Mutations in a minibinder against a bacterial DUF3055 protein

The target is a bacterial DUF3055 domain-containing protein, possibly just one domain of it. Its site is a patch of strands and adjoining loops, approached here by a helical minibinder of 93 residues.

Target sequence: MIDMYLYDDDESAQVQFVGFVGEHSRYDLMLVQTNRHFGKTIVLNMQTNKFGIIGTDDLEEEGYIAHILGVSEIEGNEITAYLNEVIQ

Starting binder sequence: SPPMPLGEMYRLNGVNLGEMAAKDAEGLRRLKARYADGKTSADAKLLRRLVAQIEGLARRLERASAGEKSAIAEQMFPLMDQAFAVAIRLIRQ

Computed backbone of the complex, before any changes:
Amino acid sequence: MIDMYLYDDDESAQVQFVGFVGEHSRYDLMLVQTNRHFGKTIVLNMQTNKFGIIGTDDLEEEGYIAHILGVSEIEGNEITAYLNEVIQ
Amino acid sequence: SPPMPLGEMYRLNGVNLGEMAAKDAEGLRRLKARYADGKTSADAKLLRRLVAQIEGLARRLERASAGEKSAIAEQMFPLMDQAFAVAIRLIRQ
């Protein structure tokens, strides 16, 4: 019963699922990369069901990853270290 | 903070429980090899014992019918929760 769309776009995405352990926890992430997000990566924390759209400048902001993904500062540092390896 | 129990996380995410139990069992085998084998600490011995139990269940999982796999995976998840906690302690040391 939708009469018109304001937009209705589709796009290919690279989706990665990763599980890894660190010194303080295990982490379970889904990463989605599309052109829609202009070089940023959608990062979903599968343990908290929280997500953010993350670019390299966000990785430099102290406490941001922990806040957006719903983990402790120490855990956020471990996720940030991983994300620095995989986000360009 | 401690991670969410594996069974709970996988049920919430709607994934194939048997496939994820098999993947985590293989991950634990690698963690045992890297952080526990050849070591004599209590945690090293505990991780080896937990992984041995998990591997027994993983062999049953491999042979099980599709209908039985979820039940076996559910038995594995609490042991794997313990094993990951032990492995993380070993990594931290």
């Amino acid at each position: 019963m939708i009469d018109m769309y304001l937009y209705d776009d589709d796009e290919s995405a690279q989706v990665q699922f990763v599980g890894f352990v660190g010194e303080h926890s295990r982490y379970d992430l889904m990463l989605v990369q599309t052109n829609r997000h202009f070089g940023k990566t959608i990062v979903l924390n599968m343990q908290t069901n929280k997500f953010g759209i993350i670019g390299t400048d966000d990785l430099e902001e102290e406490g941001y990853i922990a806040h957006i993904l719903g983990v402790s500062e120490i855990e956020g540092n471990e996720i940030t270290a991983y994300l620095n390896e995989v986000i360009q | 903070s401690p991670p969410m129990p594996l069974g709970e996380m996988y049920r919430l995410n709607g994934v194939n429980l048997g496939e994820m139990a098999a993947k985590d069992a293989e991950g634990l085998r690698r963690l045992k090899a890297r952080y526990a084998d050849g070591k004599t600490s209590a945690d090293a011995k505990l991780l080896r014992r937990l992984v041995a139990q998990i591997e027994g269940l993983a062999r049953r999982l491999e042979r099980a019918s599709a209908g039985e796999k979820s039940a076996i995976a559910e038995q594995m998840f609490p042991l794997m929760d313990q094993a990951f906690a032990v492995a993380i302690r070993l990594i931290r040391q």

One part of the target's site runs from Val21 through a loop bearing Glu23, His24 and Ser25 to the charged strand residues Arg26 and Asp28. Another combines the target's hydrophobic Phe17, Leu44 and Met46 with its polar Gln47 and Asn49.

All structures and binding effects described here are inferred by computation, not measured. Each mutant is compared with the reference, meaning the best design so far.

What comes of giving the binder proline in place of Leu17 and alanine in place of Gly27, both in helix 2, plus glutamate in place of Leu46 in helix 3? The mutant ranks about level with the starting design, which remains the reference. None of these positions holds a lasting contact with the target before or after, which probably explains the tolerance.

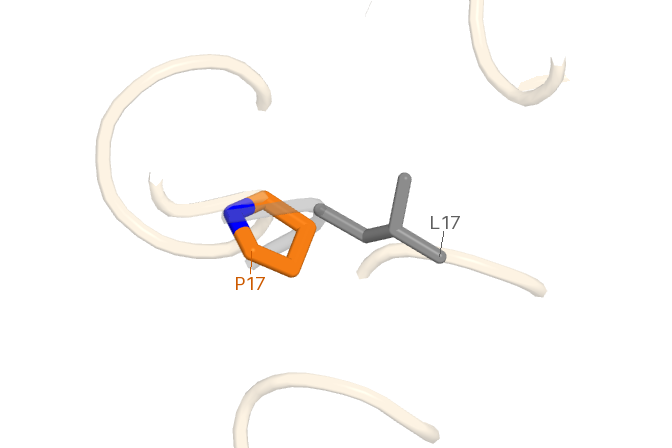
Proline in place of Leu17, with the old side chain gray and the new one orange; target residues, blue in close-ups, are too distant to appear here. Only one of the repeated predictions is pictured each time, with dashes for its possible hydrogen bonds; some don't hold up in repeat predictions, and the text doesn't count them.

How does the binder fare with tryptophan in place of Leu31, in helix 2? It underperforms badly in silico, and the mutation is dropped. Both side chains rest against target Val21, and binder Ile88 even gains a contact with that valine, so the contacts do not explain the loss. The bulky indole may simply fit poorly where leucine sits.

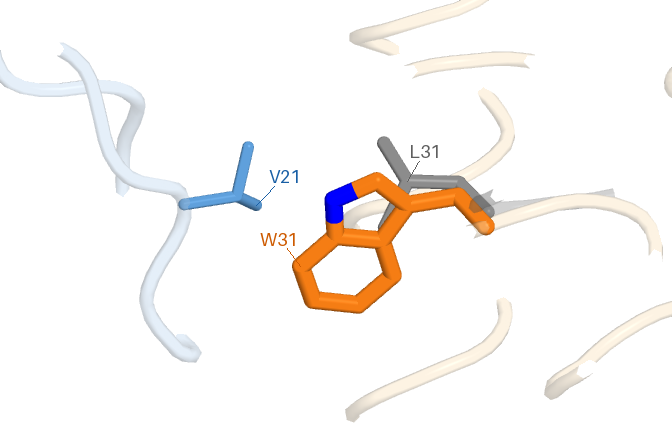
Tryptophan in place of Leu31, beside target Val21.

What happens with leucine in place of Asp24 in helix 2, together with phenylalanine in place of Ile91 and isoleucine in place of Arg92 in helix 4? The mutant ranks far lower, and the reference stands. In the reference, binder Asp24 forms a salt bridge with target Arg26, Ile91 lies against target Val21 and Glu23, and Arg92 hydrogen-bonds to the backbone of target Glu23. The mutant cannot be placed reliably on the target. Its hydrophobic side chains could make neither polar link, a plausible cause, but the blame cannot be assigned to one mutation.

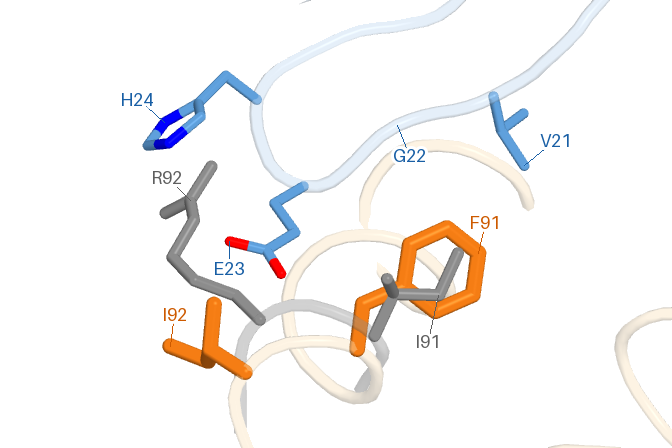
Phenylalanine in place of Ile91 and isoleucine in place of Arg92, overlaid on the earlier design's pose, with target Val21, Gly22, Glu23 and His24.

What is the effect of tryptophan in place of Tyr10, in helix 1? The ranking hardly moves, so tyrosine stays. Tyrosine only grazes target Arg26 in this reference, whereas tryptophan leans on target Met46. A new hydrophobic contact does not necessarily bring a predicted gain.

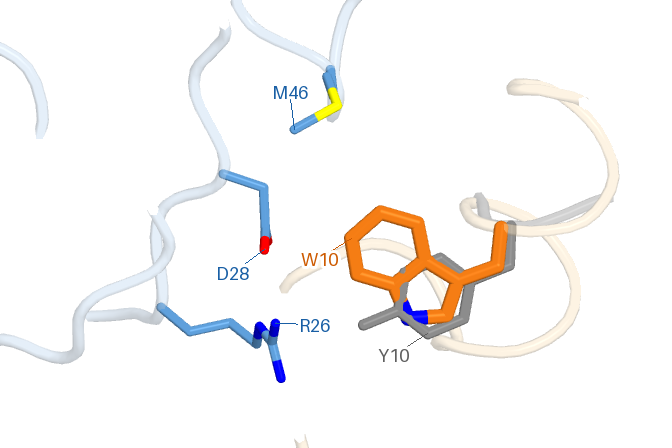
Tryptophan in place of Tyr10, with target Arg26, Asp28 and Met46.

Where does phenylalanine in place of Val15, in the loop between helices 1 and 2, leave the design? The modelled interface improves, and this mutant becomes the reference. Valine has no persistent contact with the target, while phenylalanine reaches target Phe17 and Met46. Aromatic rings pair well with other rings and with methionine's sulfur, so the gain probably comes from covering this hydrophobic patch.

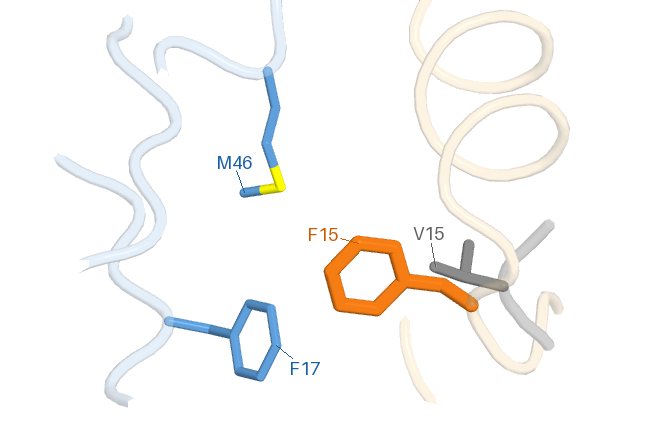
Phenylalanine in place of Val15, with target Phe17 and Met46.

How does glutamine in place of Asp24, in helix 2, compare? It ranks lower, and aspartate is retained. The salt bridge to target Arg26 gives way to a glancing contact with target Asp28. Binder Pro3 and the backbone of Met4 pick up contacts with target Arg26, but binder Tyr10 loses the hydrogen bond it makes to that arginine in the current reference. Binder Met9 and Asn13 also part from target Gln47 and Met46, respectively. Glutamine is polar but neutral and longer, suggesting that aspartate's charge, and perhaps its length, matters here.

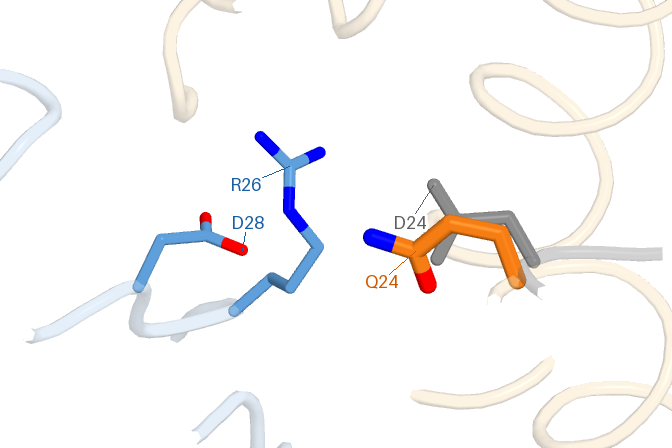
Glutamine in place of Asp24, with target Arg26 and Asp28.

What follows from tyrosine in place of Asn13, in helix 1? This mutant outperforms the reference in silico and replaces it, carrying Phe15 along. Asparagine touches only target Met46, whereas tyrosine lies against target Leu44 and Met46 and hydrogen-bonds to target Asn49. A ring tipped with a hydroxyl suits a hydrophobic surface with a polar rim. That apparently outweighs the loss of two links to target Gln47, a backbone hydrogen bond from binder Met4 and a contact from binder Met9.

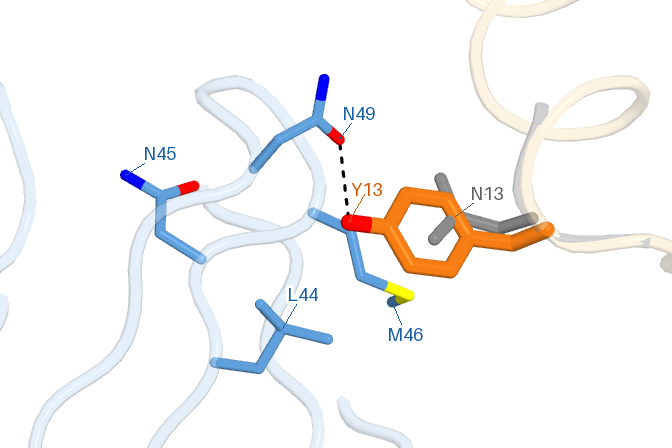
Tyrosine in place of Asn13, with target Leu44, Asn45, Met46 and Asn49.

What does phenylalanine in place of Met9, a turn earlier in helix 1, do? The modelled interface deteriorates, so methionine stays. Either residue contacts target Asp28 and Met46, but the surroundings shift: binder Tyr13 comes off target Leu44, and binder Phe84 comes off target Arg26. Hydrogen bonds appear from binder Met4's backbone to target Gln47 and from binder Tyr13 to target Met46's backbone, evidently without compensating. A rigid ring may fit this spot less easily than a flexible chain.

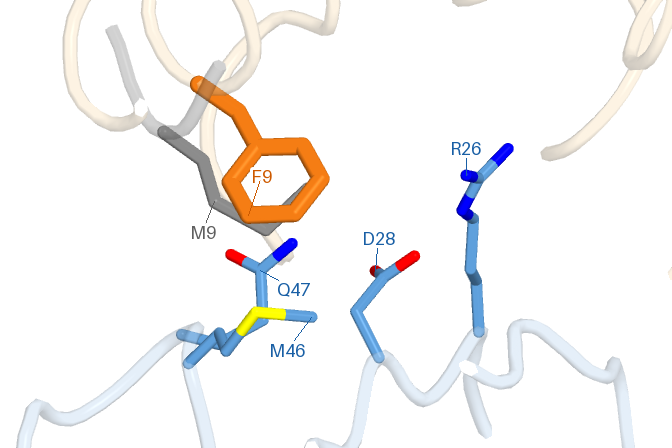
Phenylalanine in place of Met9, with target Arg26, Asp28, Met46 and Gln47.

How does the design respond to asparagine in place of Pro2, in the binder's opening loop? It performs about equally in silico, and the mutation is not kept. Neither residue engages the target steadily. Contacts appear between binder Pro3 and target Gln47 and between binder Ile88 and target Arg26, with no clear predicted benefit.

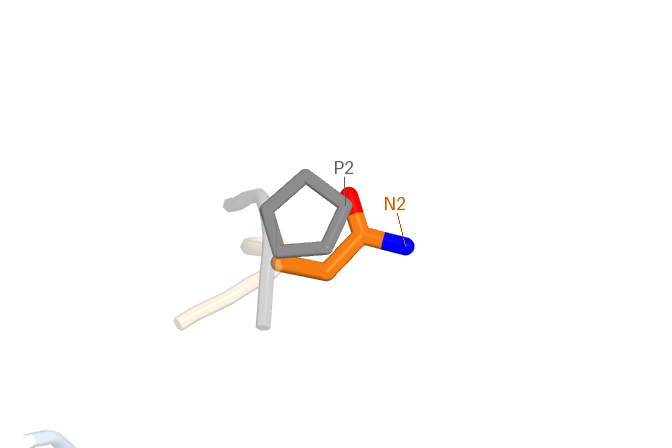
Asparagine in place of Pro2, with no target residue near enough to draw.

What is the result of leucine in place of Asp24, glutamine in place of Lys45 and aspartate in place of Pro78, in binder helices 2, 3 and 4? The mutant underperforms by a wide margin in silico and is discarded. No dependable bound arrangement emerges. Of the three original residues, only Asp24 has a steady partner, target Arg26, so the loss of that salt bridge is the leading suspect. This agrees with the glutamine mutant, although the other two mutations could contribute.

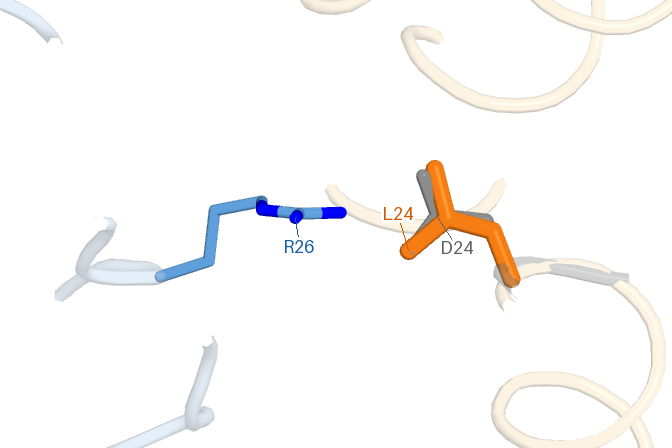
Leucine in place of Asp24, overlaid on the earlier design's pose, with target Arg26.

Where does alanine in place of Gly67, in helix 4, rank? It comes out about even, leaving the reference unchanged. Alanine generally favors a helix more than glycine does, but neither makes a lasting target contact here, and any benefit to the fold does not show in the ranking.

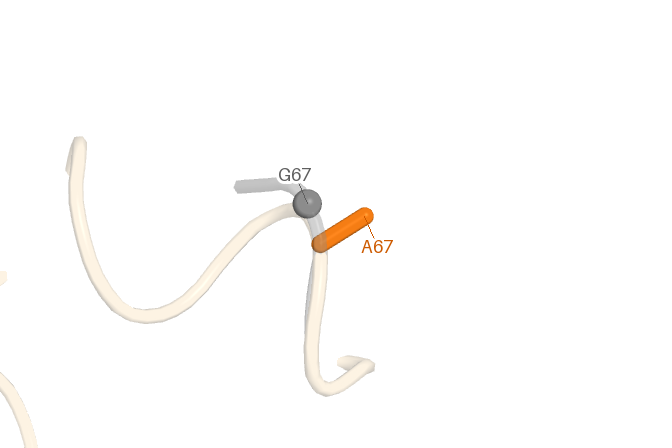
Alanine in place of Gly67, with no target residue near enough to draw.

What comes of asparagine in place of Met4 in the opening loop, glycine in place of Ala22 in helix 2 and aspartate in place of Glu74 in helix 4? The mutant ranks higher, and all three mutations pass into the new reference. Binder Met4 merely rests against target Gln47. Asparagine keeps that contact, adds a backbone-to-backbone hydrogen bond with it, and also hydrogen-bonds to target Asn49 and the backbone of target Met46. Binder Met9 regains its contact with target Gln47. The other two positions stay clear of the target, so the short amide's fit to this polar edge is the likeliest cause, though it is not tested alone.

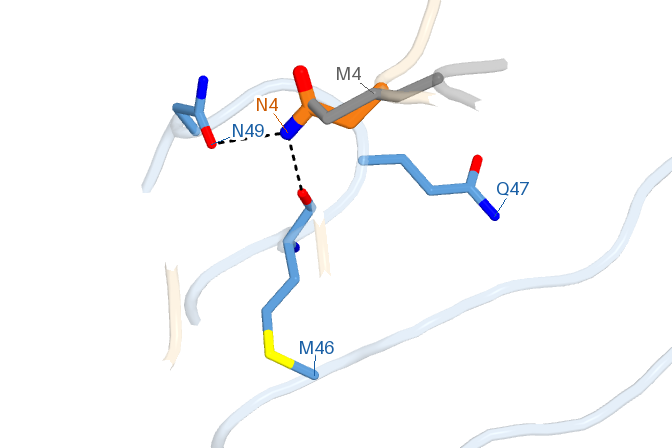
Asparagine in place of Met4, with target Met46, Gln47 and Asn49.

How does the binder fare with isoleucine in place of Tyr13, in helix 1? The modelled interface deteriorates, and tyrosine is kept. Isoleucine still touches target Met46 but loses target Leu44 and has no hydroxyl to offer target Asn49. Binder Phe15 also loses contact with target Met46, suggesting that tyrosine helps seat the neighboring ring.

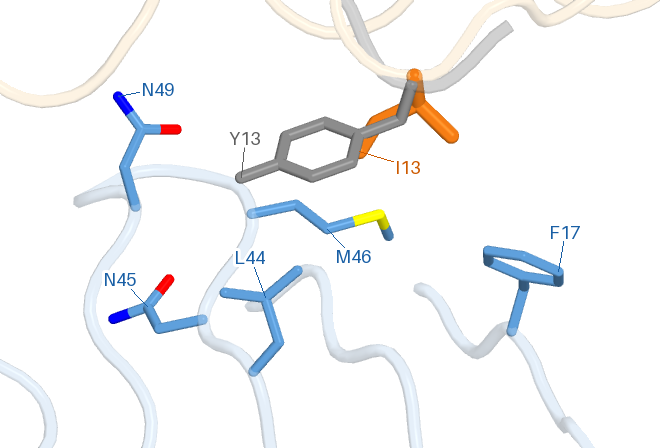
Isoleucine in place of Tyr13, with target Phe17, Leu44, Asn45, Met46 and Asn49.

What happens with asparagine in place of Arg92, at the end of helix 4? The ranking is essentially unchanged, and arginine stays. In the current reference, arginine lies against target Glu23 and His24, while asparagine hydrogen-bonds to that histidine and to the glutamate's backbone. The two ways of meeting this loop appear to be worth about the same.

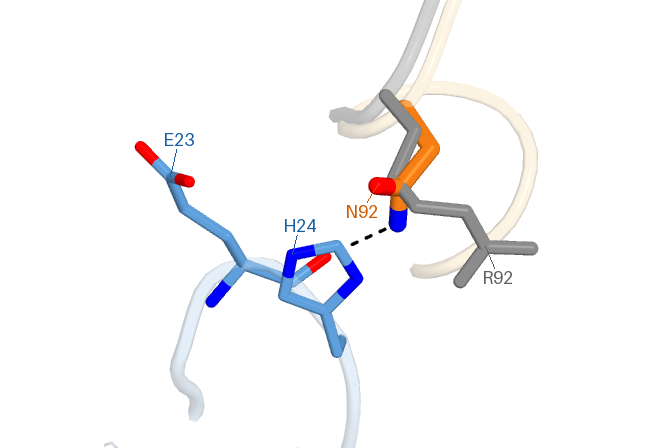
Asparagine in place of Arg92, with target Glu23 and His24.

What does phenylalanine in place of Met9 do in helix 1 now that the binder carries Asn4? It again ranks lower and is not adopted. The ring keeps target Asp28 and Met46 but misses target Gln47, and binder Arg92 loses its contact with target His24. Different contacts suffer in the two backgrounds, yet both results fit the idea that methionine's flexibility lets the rest of the interface settle.

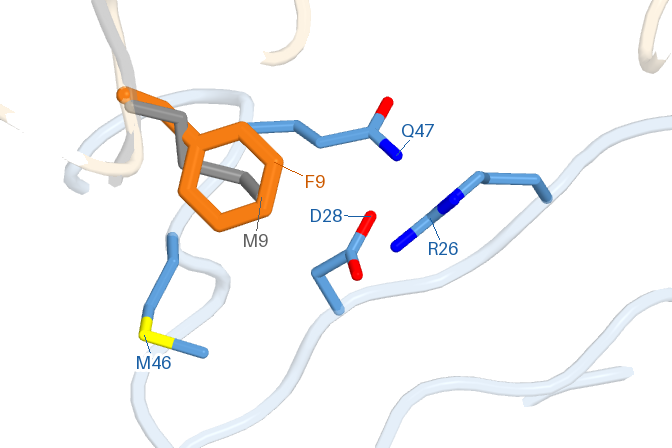
Phenylalanine in place of Met9, with target Arg26, Asp28, Met46 and Gln47.

How does leucine in place of Tyr13, in helix 1, compare? It underperforms in silico, so the reference holds. Leucine reaches only target Met46, giving up target Leu44 and Asn49, while binder Met9 separates from target Gln47 and binder Phe15 from target Met46. Asparagine, isoleucine and leucine all trail tyrosine here, which suggests that the position rewards its combination of reach, ring and hydroxyl.

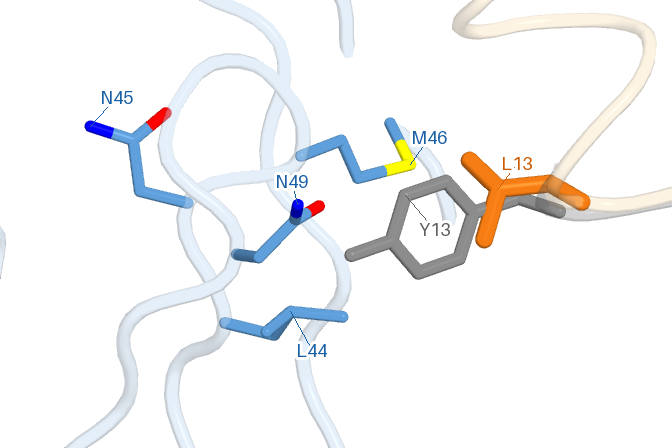
Leucine in place of Tyr13, with target Leu44, Asn45, Met46 and Asn49.

The best design overall carries asparagine in place of Met4, tyrosine in place of Asn13, phenylalanine in place of Val15, glycine in place of Ala22 and aspartate in place of Glu74. It ranks far higher than the starting binder, and its interface is predicted with confidence.

Final binder sequence: SPPNPLGEMYRLYGFNLGEMAGKDAEGLRRLKARYADGKTSADAKLLRRLVAQIEGLARRLERASAGEKSAIADQMFPLMDQAFAVAIRLIRQ

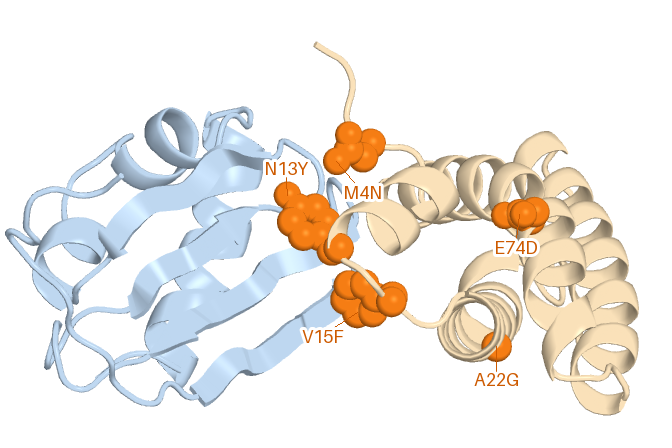
The whole final complex, with the target pale blue, the binder pale orange and the side chains that differ from the start as orange spheres.

The predictions favor a binder that covers the hydrophobic patch around target Met46 and hydrogen-bonds to its rim. On the binder, that means phenylalanine at position 15 for target Phe17 and Met46, tyrosine at 13 for target Leu44, Met46 and Asn49, and flexible methionine at 9 for target Asp28, Met46 and Gln47. A short amide at binder position 4 probably helps secure the polar edge.

They also favor aspartate at binder position 24 opposite target Arg26, which binder Leu6, Tyr10 and Phe84 contact as well. Binder Phe84, Ile88, Ile91 and Arg92 line the target stretch from Val21 to Ser25, with asparagine serving about equally at position 92. The changes to avoid in the binder, by these predictions, are removing the charge at 24, putting tryptophan at 31 or phenylalanine at 9, and exchanging Tyr13 for a smaller aliphatic residue. Mutations confined to positions that do not touch the target bring little predicted change.